Researcher: The target is NADH dehydrogenase [ubiquinone] 1 alpha subcomplex assembly factor 3.

Its sequence is: MHIQQDETTATYQIKRYEPGKIWINEACYEQSVIIRPHQLIVPWEPNQFADLTTRHFESLYDNKPDILLLGTGEISAIPSDDLLQELWQKGIGIEFMDSRRACFTYTVLAAEERNVAACIIIQ

The starting minibinder is: SEERLMRRLARAVVRVGQEYGMSEEDKEKAREYVAKKFAIKEKRYRALKGDGEMSEDVAEAVLVNLLLDFVDELKKQ

The predicted pose of the binder on its target:
């Protein structure tokens, strides 16, 4: 899936997604990532949805996004109620979807200059 | 506000429609699909968070996700 980019001031742009691979700027990553307009964390530890815990989101707590997108991998999955409630209690809004959709949704929100972060599982 | 959310929905329909080549008929169907599904998502959100409302940023993410669901359903036809 190639992602068309609008004009933006973001440092990090998702250019393409395929199962197992994500292109950010000029680089291809085969590991999970956390991407924000001006921050990229690679690797993000989880490589499958089943391993997610609230610990995996701790890097966001000091500079919370207004919206967190969780890319759950190739197949959509629903986070546990405990995970969702913990993030809401930290003041982090979350939406979840498969990783292809997370890449597209992130690109839309980032192009609108939203305070968005995407935690994207690449498997 | 409802006005800001409607503007965000309109932008999302245009962006998704450009990416996937949606006809005007498809865009109208997309809006109907999203409206129905958004109400369901909002109800479930309230059940998990109590009576709190979705922020506008969460709502926009939900709208885009639902539009992509619609696109995926079109590809199955």
């Amino acid at each position: 899936m190639h992602i068309q980019q609008d004009e933006t001031t973001a440092t990090y742009q998702i250019k393409r997604y395929e199962p197992g691979k994500i292109w950010i700027n000029e680089a291809c990553y085969e590991q999970s990532v956390i991407i924000r307009p001006h921050q990229l964390i690679v690797p993000w530890e989880p490589n499958q949805f089943a391993d997610l815990t609230t610990r995996h989101f701790e890097s966001l707590y000091d500079n919370k996004p207004d919206i967190l997108l969780l890319g759950t991998g190739e197949i959509s999955a629903i986070p546990s109620d405990d995970l969702l409630q913990e993030l809401w209690q930290k003041g982090i809004g979350i939406e979840f979807m498969d990783s292809r959709r997370a890449c597209f949704t992130y690109t839309v929100l980032a192009a609108e200059e939203r305070n968005v972060a995407a935690c994207i599982i690449i498997q | 506000s409802e006005e800001r959310l409607m503007r965000r929905l309109a932008r999302a329909v245009v962006r998704v429609g450009q990416e996937y080549g949606m006809s005007e008929e498809d865009k109208e169907k997309a809006r109907e699909y999203v409206a129905k599904k958004f109400a369901i998502k909002e109800k479930r959100y309230r059940a998990l968070k109590g009576d709190g409302e979705m922020s506008e940023d969460v709502a926009e993410a939900v709208l885009v996700n639902l539009l992509l669901d619609f696109v995926d359903e079109l590809k199955k036809q």

Modeller: All structures and binding effects discussed here are computed predictions rather than measurements.

Researcher: What's tyrosine in place of the binder's Ala61 likely to do to binding?

Modeller: Greatly diminish it, the prediction says. Ala61, on the binder's third helix, rests against the target's Ile67 and Glu95. With tyrosine, the binder has no reliable placement, which suggests there is too little room for a ring.

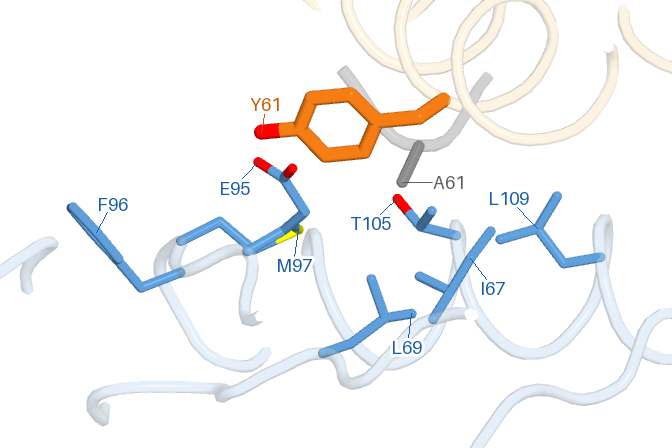
Tyrosine (orange) in place of Ala61 (gray), with target residues including Ile67 and Glu95 in blue. Each close-up shows one of several predicted models, with close polar atoms joined by dashes; the text follows the consensus of the predictions, so the two can differ.

Researcher: With alanine in place of Val62, is binding tightened or loosened?

Modeller: Seemingly neither, as modelled. This third-helix valine leans on the target's Glu95, while alanine only grazes it, so that packing appears dispensable. The parent, meaning the best design so far, stays unchanged.

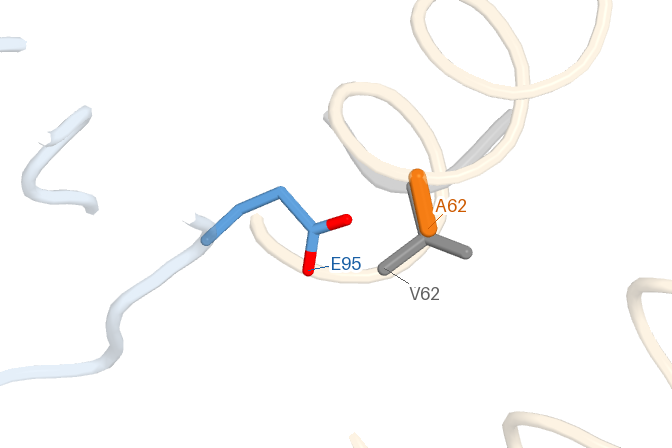
Alanine in place of Val62, beside the target's Glu95.

Researcher: Tell me plainly whether glutamate in place of Ala61 helps or harms.

Modeller: It harms predicted binding severely. Alanine's fit against the target's Ile67 and Glu95 again gives way to an uncertain binding arrangement. Glutamate and tyrosine differ in charge but both outsize alanine, so crowding is the simplest inference.

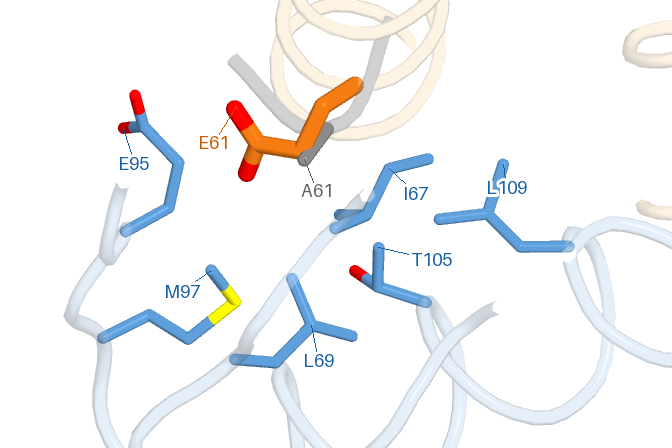
Glutamate in place of Ala61, near the target's Ile67, Leu69 and Glu95.

Researcher: Could phenylalanine in place of Val62 weaken the interaction?

Modeller: Yes, it is predicted to weaken it sharply. The ring meets the target's Glu95 as valine does, while the binder's Asp72 loses its salt bridge to the target's Arg100. Bulk may shift the helix, though the contacts don't fully explain so large a drop.

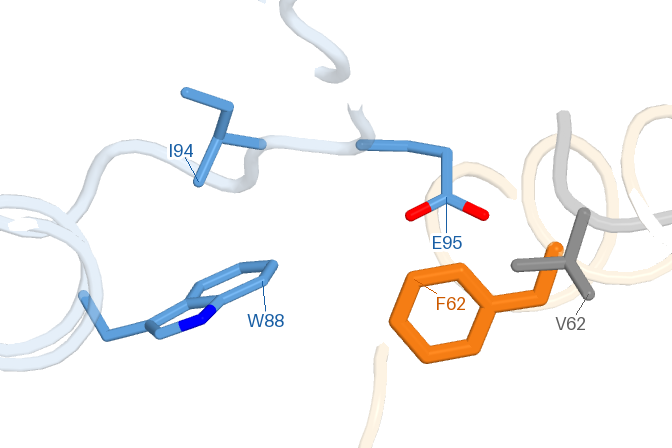
Phenylalanine in place of Val62, with the target's Trp88, Ile94 and Glu95.

Researcher: What's tryptophan in place of Asp69 likely to do?

Modeller: Diminish binding, by the prediction. Asp69, further along the third helix, forms a salt bridge with the target's Arg101, whereas tryptophan merely lies against it. The binder's Arg15 also loses its bridge to the target's Asp6. Arg101 may prefer a polar partner here.

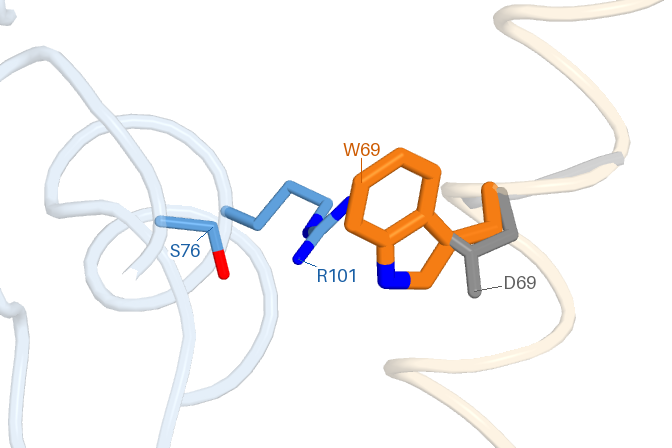
Tryptophan in place of Asp69, near the target's Ser76 and Arg101.

Researcher: With phenylalanine in place of Ala61, is binding tighter or looser?

Modeller: Much looser, by the look of the model. Where alanine nestles against the target's Ile67 and Glu95, phenylalanine leaves the binder's placement in doubt. Even a purely hydrophobic replacement fails, again pointing to size.

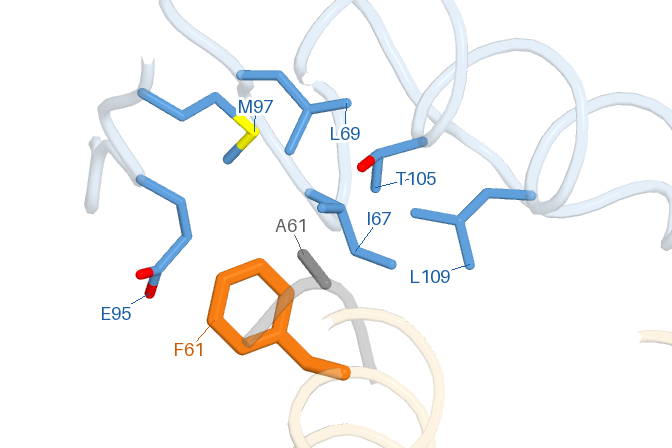
Phenylalanine in place of Ala61, near the target's Ile67, Glu95 and Met97.

Researcher: Does aspartate in place of Glu60 help or harm?

Modeller: Neither, really, in the prediction. The shorter third-helix acid gives up contact with the target's Leu109 and pairs with its Arg114, while staying near the like charge of its Glu112. The gain and loss may cancel.

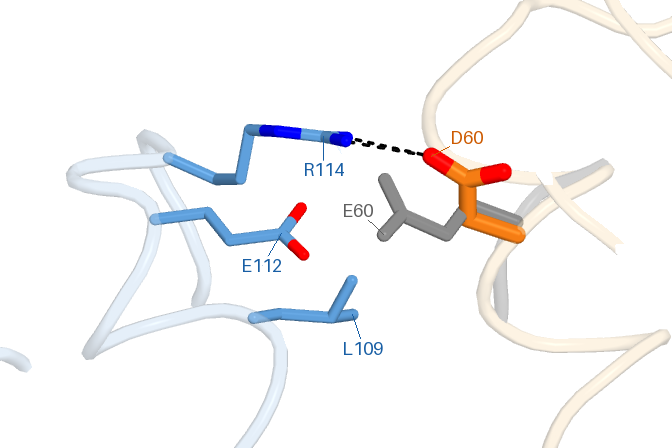
Aspartate in place of Glu60, with the target's Leu109, Glu112 and Arg114.

Researcher: Could aspartate in place of Leu68 weaken the interaction?

Modeller: Yes, a large loss is predicted. This third-helix leucine lies against the target's Arg101 and Phe104. Aspartate still touches Phe104 and bridges to the target's Arg100 and Arg101, but the binder's Asn65 loses hydrogen bonds to Arg101 and the target's Phe96 backbone. New salt bridges apparently cannot replace leucine's hydrophobic fit and those neighbouring bonds.

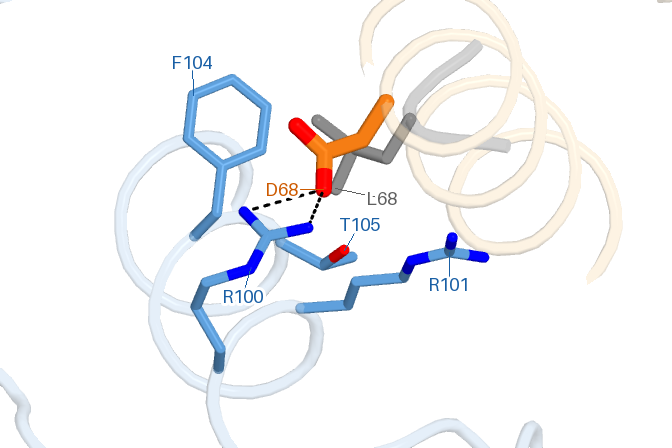
Aspartate in place of Leu68, with the target's Arg100, Arg101 and Phe104.

Researcher: What's glutamate in place of Val58 likely to do?

Modeller: Enhance predicted binding. It keeps valine's contacts from the third helix to the target's Ile67 and Gly93, and adds hydrogen bonds to the target's Trp88 and Ile94 backbone. The binder's Tyr45 also gains bonds to that backbone and the target's Glu95. Glutamate's length probably lets its stem pack while its tip reaches hydrogen-bond donors. This variant becomes the parent.

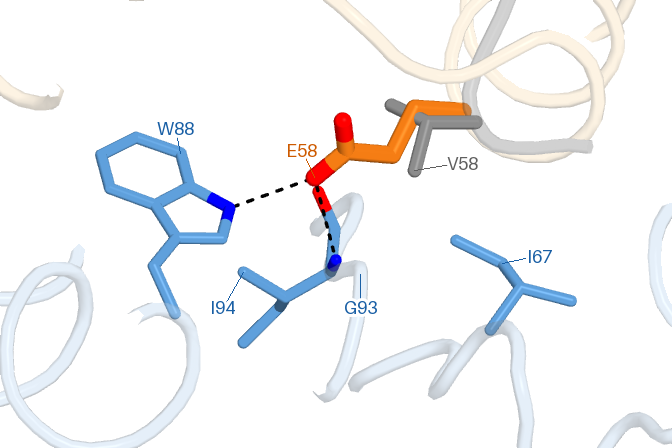
Glutamate in place of Val58, with the target's Ile67, Trp88, Gly93 and Ile94.

Researcher: With leucine in place of Asp57, is binding tightened or loosened?

Modeller: Seemingly neither, as computed. Asp57, early in the third helix, touches the target's Ile67 and bridges to its Arg114, but sits near its negative Asp66. Leucine rests against all three, perhaps shedding an attraction and a repulsion in equal measure.

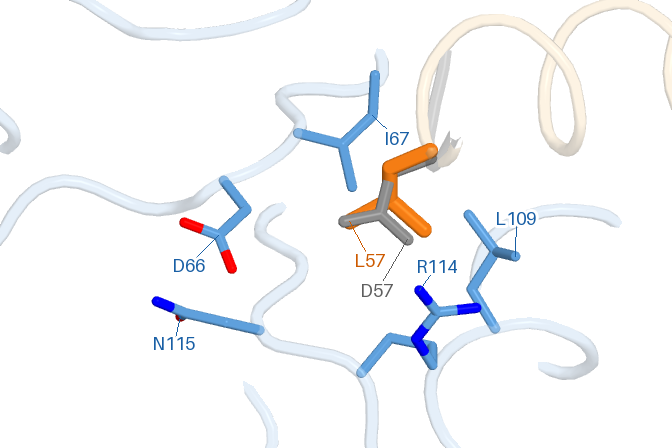
Leucine in place of Asp57, near the target's Asp66, Ile67 and Arg114.

Researcher: Tell me whether arginine in place of Leu48 helps or harms.

Modeller: It harms modelled binding. Leu48, on the second helix, touches the target's Asp81 and Trp88. Arginine keeps the Trp88 contact and bridges to Asp81, but the binder's Arg44 loses its own bridge there, and its Lys41 loses one to the target's Glu95. The new charge may simply compete for an occupied partner.

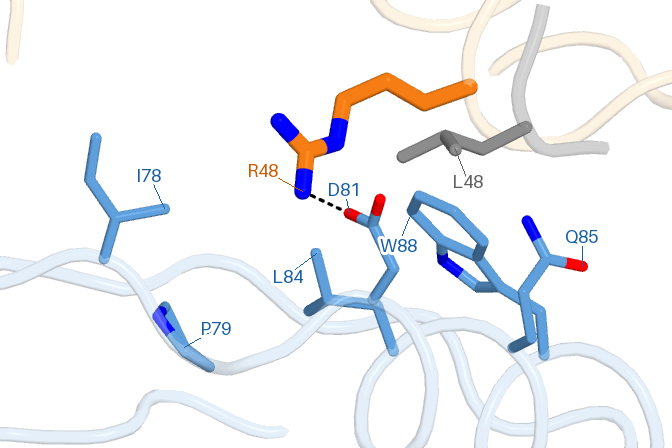
Arginine in place of Leu48, near the target's Asp81, Gln85 and Trp88.

Researcher: Could asparagine in place of Asp69 weaken the interaction?

Modeller: Unlikely; it is expected to stay similar. The salt bridge to the target's Arg101 becomes a hydrogen bond. Set beside the tryptophan swap, this suggests a small polar partner suffices, charged or not.

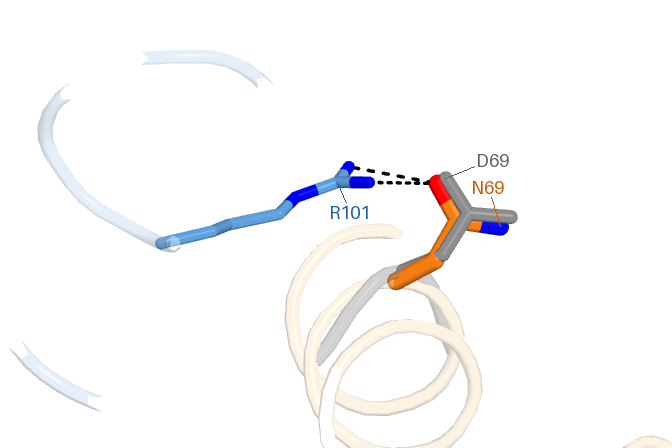
Asparagine in place of Asp69, beside the target's Arg101.

Researcher: What's tryptophan in place of Leu68 likely to do?

Modeller: Greatly diminish predicted binding. Tryptophan meets the target's Arg101 and Phe104 just as leucine does, while the binder's Asp69 loses its packing against Arg101. That hardly explains the size of the drop, but with aspartate failing too, the site seems to need leucine's shape as well as its hydrophobicity.

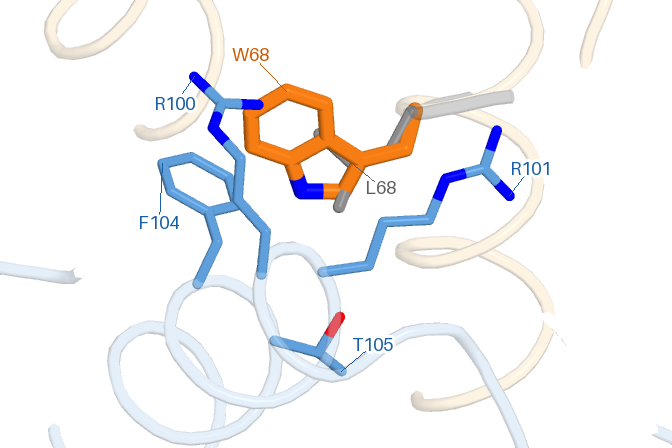
Tryptophan in place of Leu68, near the target's Arg101 and Phe104.

Researcher: With isoleucine in place of Val64, is binding tightened or loosened?

Modeller: Tightened, according to the model. This third-helix valine sits against the target's Phe104 and Thr105, and isoleucine also reaches its Val108. One extra carbon seems to fill the hydrophobic patch better, although the binder's Asp72 loses its bridge to the target's Arg100. The swap joins Glu58 in the parent.

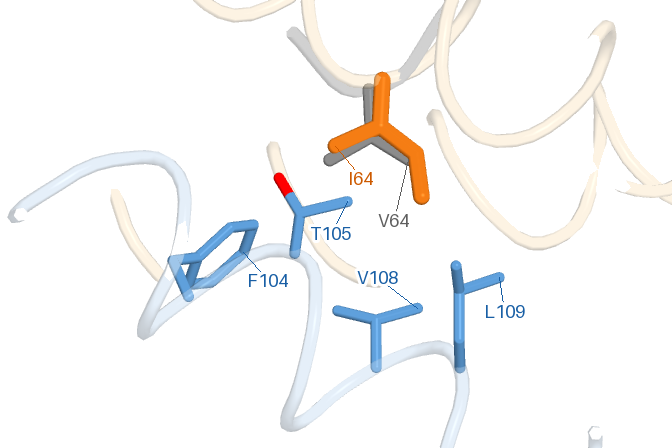
Isoleucine in place of Val64, with the target's Phe104, Thr105, Val108 and Leu109.

Researcher: Plainly, does leucine in place of Lys49 help or harm?

Modeller: It harms predicted binding badly. Lys49, on the second helix, lies along the target's Trp88. Leucine touches that ring and the target's Leu84, but the binder's Leu48 and Glu58 lose their packing and hydrogen bond, respectively, with Trp88. Lysine may hold the ring where its neighbours can use it.

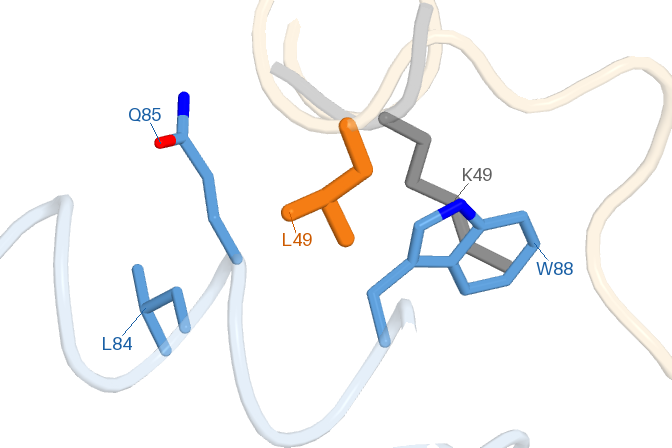
Leucine in place of Lys49, with the target's Leu84, Gln85 and Trp88.

Researcher: Could serine in place of Glu60 weaken the interaction?

Modeller: Probably not; little change is predicted. In this parent, glutamate touches the target's Leu109 and bridges to its Arg114, close to its negative Glu112. Serine only brushes Leu109. As with aspartate, the position looks tolerant, perhaps because attraction and repulsion roughly balance.

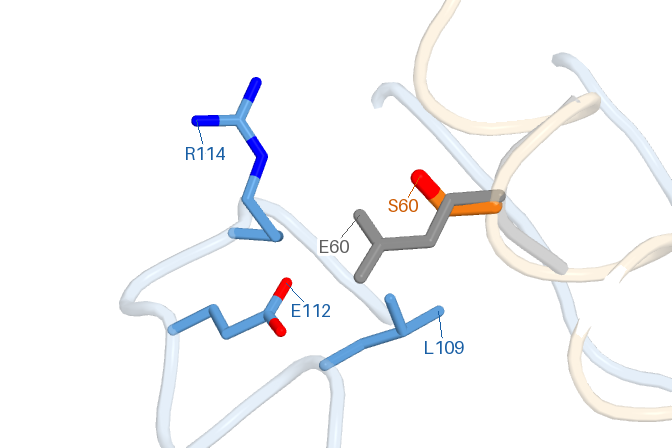
Serine in place of Glu60, with the target's Leu109, Glu112 and Arg114.

Researcher: What's tyrosine in place of Ala12 likely to do?

Modeller: Enhance binding, as computed. Ala12, on the first helix, has no consistent contact with the target. Tyrosine reaches the target's Val108 and Glu112 and hydrogen-bonds to the latter, which also gains a salt bridge from the binder's Arg8. The ring apparently fills open space while its hydroxyl suits the acid. The parent takes on this swap.

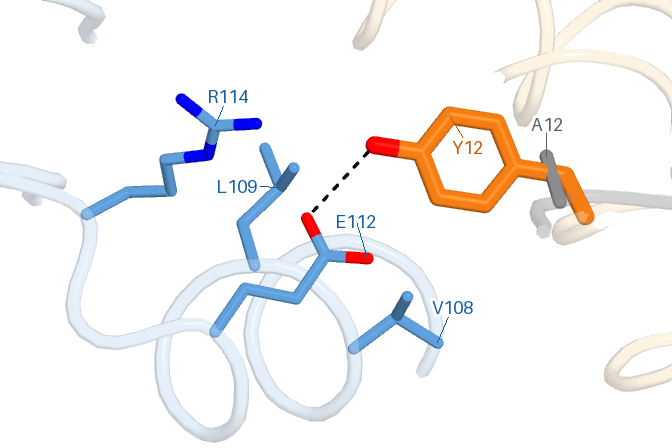
Tyrosine in place of Ala12, near the target's Val108 and Glu112.

Researcher: With histidine in place of Lys49, is binding tighter or looser?

Modeller: Looser, in the prediction. Histidine still meets the target's Trp88, but the binder's Tyr45 loses contact with that ring, and its Lys41 loses the bridge to the target's Glu95. Like leucine, it may lack the length and steady positive charge that suit lysine to an aromatic face.

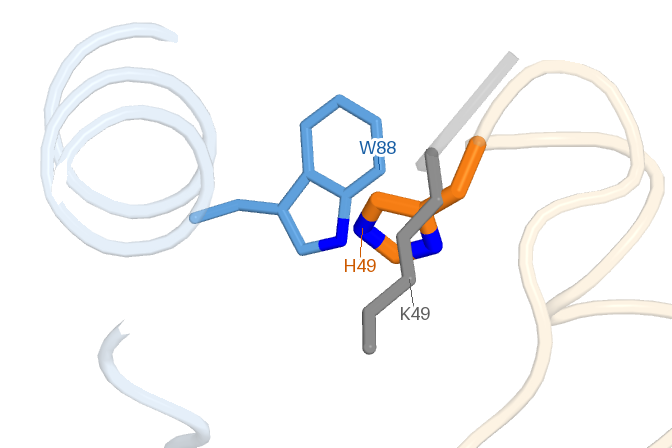
Histidine in place of Lys49, beside the target's Trp88.

Researcher: Tell me whether alanine in place of Val62 helps or harms in this parent.

Modeller: Neither, the prediction says again. Valine's contact with the target's Glu95 dwindles to a light touch. Given the phenylalanine result, this position seems to tolerate shrinking far better than added bulk.

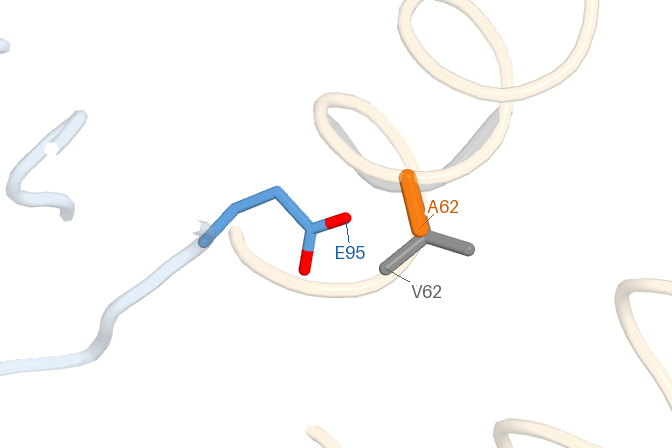
Alanine in place of Val62, next to the target's Glu95.

Researcher: Which design comes out best overall?

Modeller: The one with glutamate in place of Val58, isoleucine in place of Val64 and tyrosine in place of Ala12. It is predicted to bind far better than the start, with a confidently modelled interface.

Its sequence is: SEERLMRRLARYVVRVGQEYGMSEEDKEKAREYVAKKFAIKEKRYRALKGDGEMSEDEAEAVLINLLLDFVDELKKQ

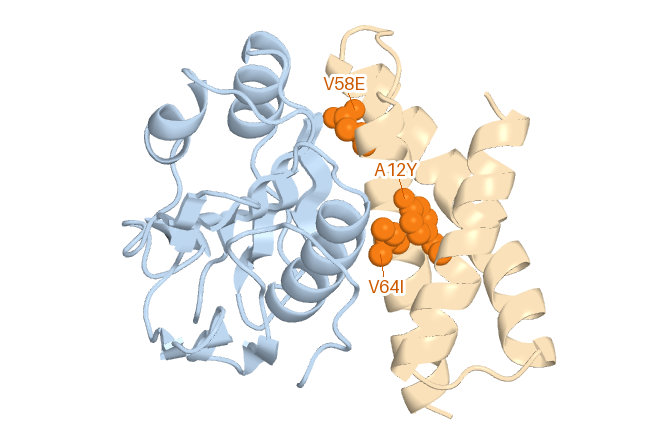
The final complex, with the target pale blue, the binder pale orange, and the binder's Tyr12, Glu58 and Ile64 as orange spheres.

Researcher: What does this target want from a binder?

Modeller: The predictions favor a closely fitted third helix: tiny Ala61 against the target's Ile67 and Glu95, and medium-sized hydrophobic Ile64 and Leu68 around its Phe104. The binder's Asn65 hydrogen-bonds alongside them, though no swap tests it.

Around the target's Trp88, they favor Glu58 as a hydrogen-bond acceptor, with Leu48 and the long Lys49 retained. On the first helix, they favor Tyr12 reaching the target's Val108 and Glu112. Binder position 69 suits a small polar partner for the target's Arg101, while 57 and 60 look forgiving.

They argue against enlarging Ala61, putting large rings at binder positions 62, 68 or 69, and adding charges at 48 or 68, where new salt bridges come at the expense of existing bonds.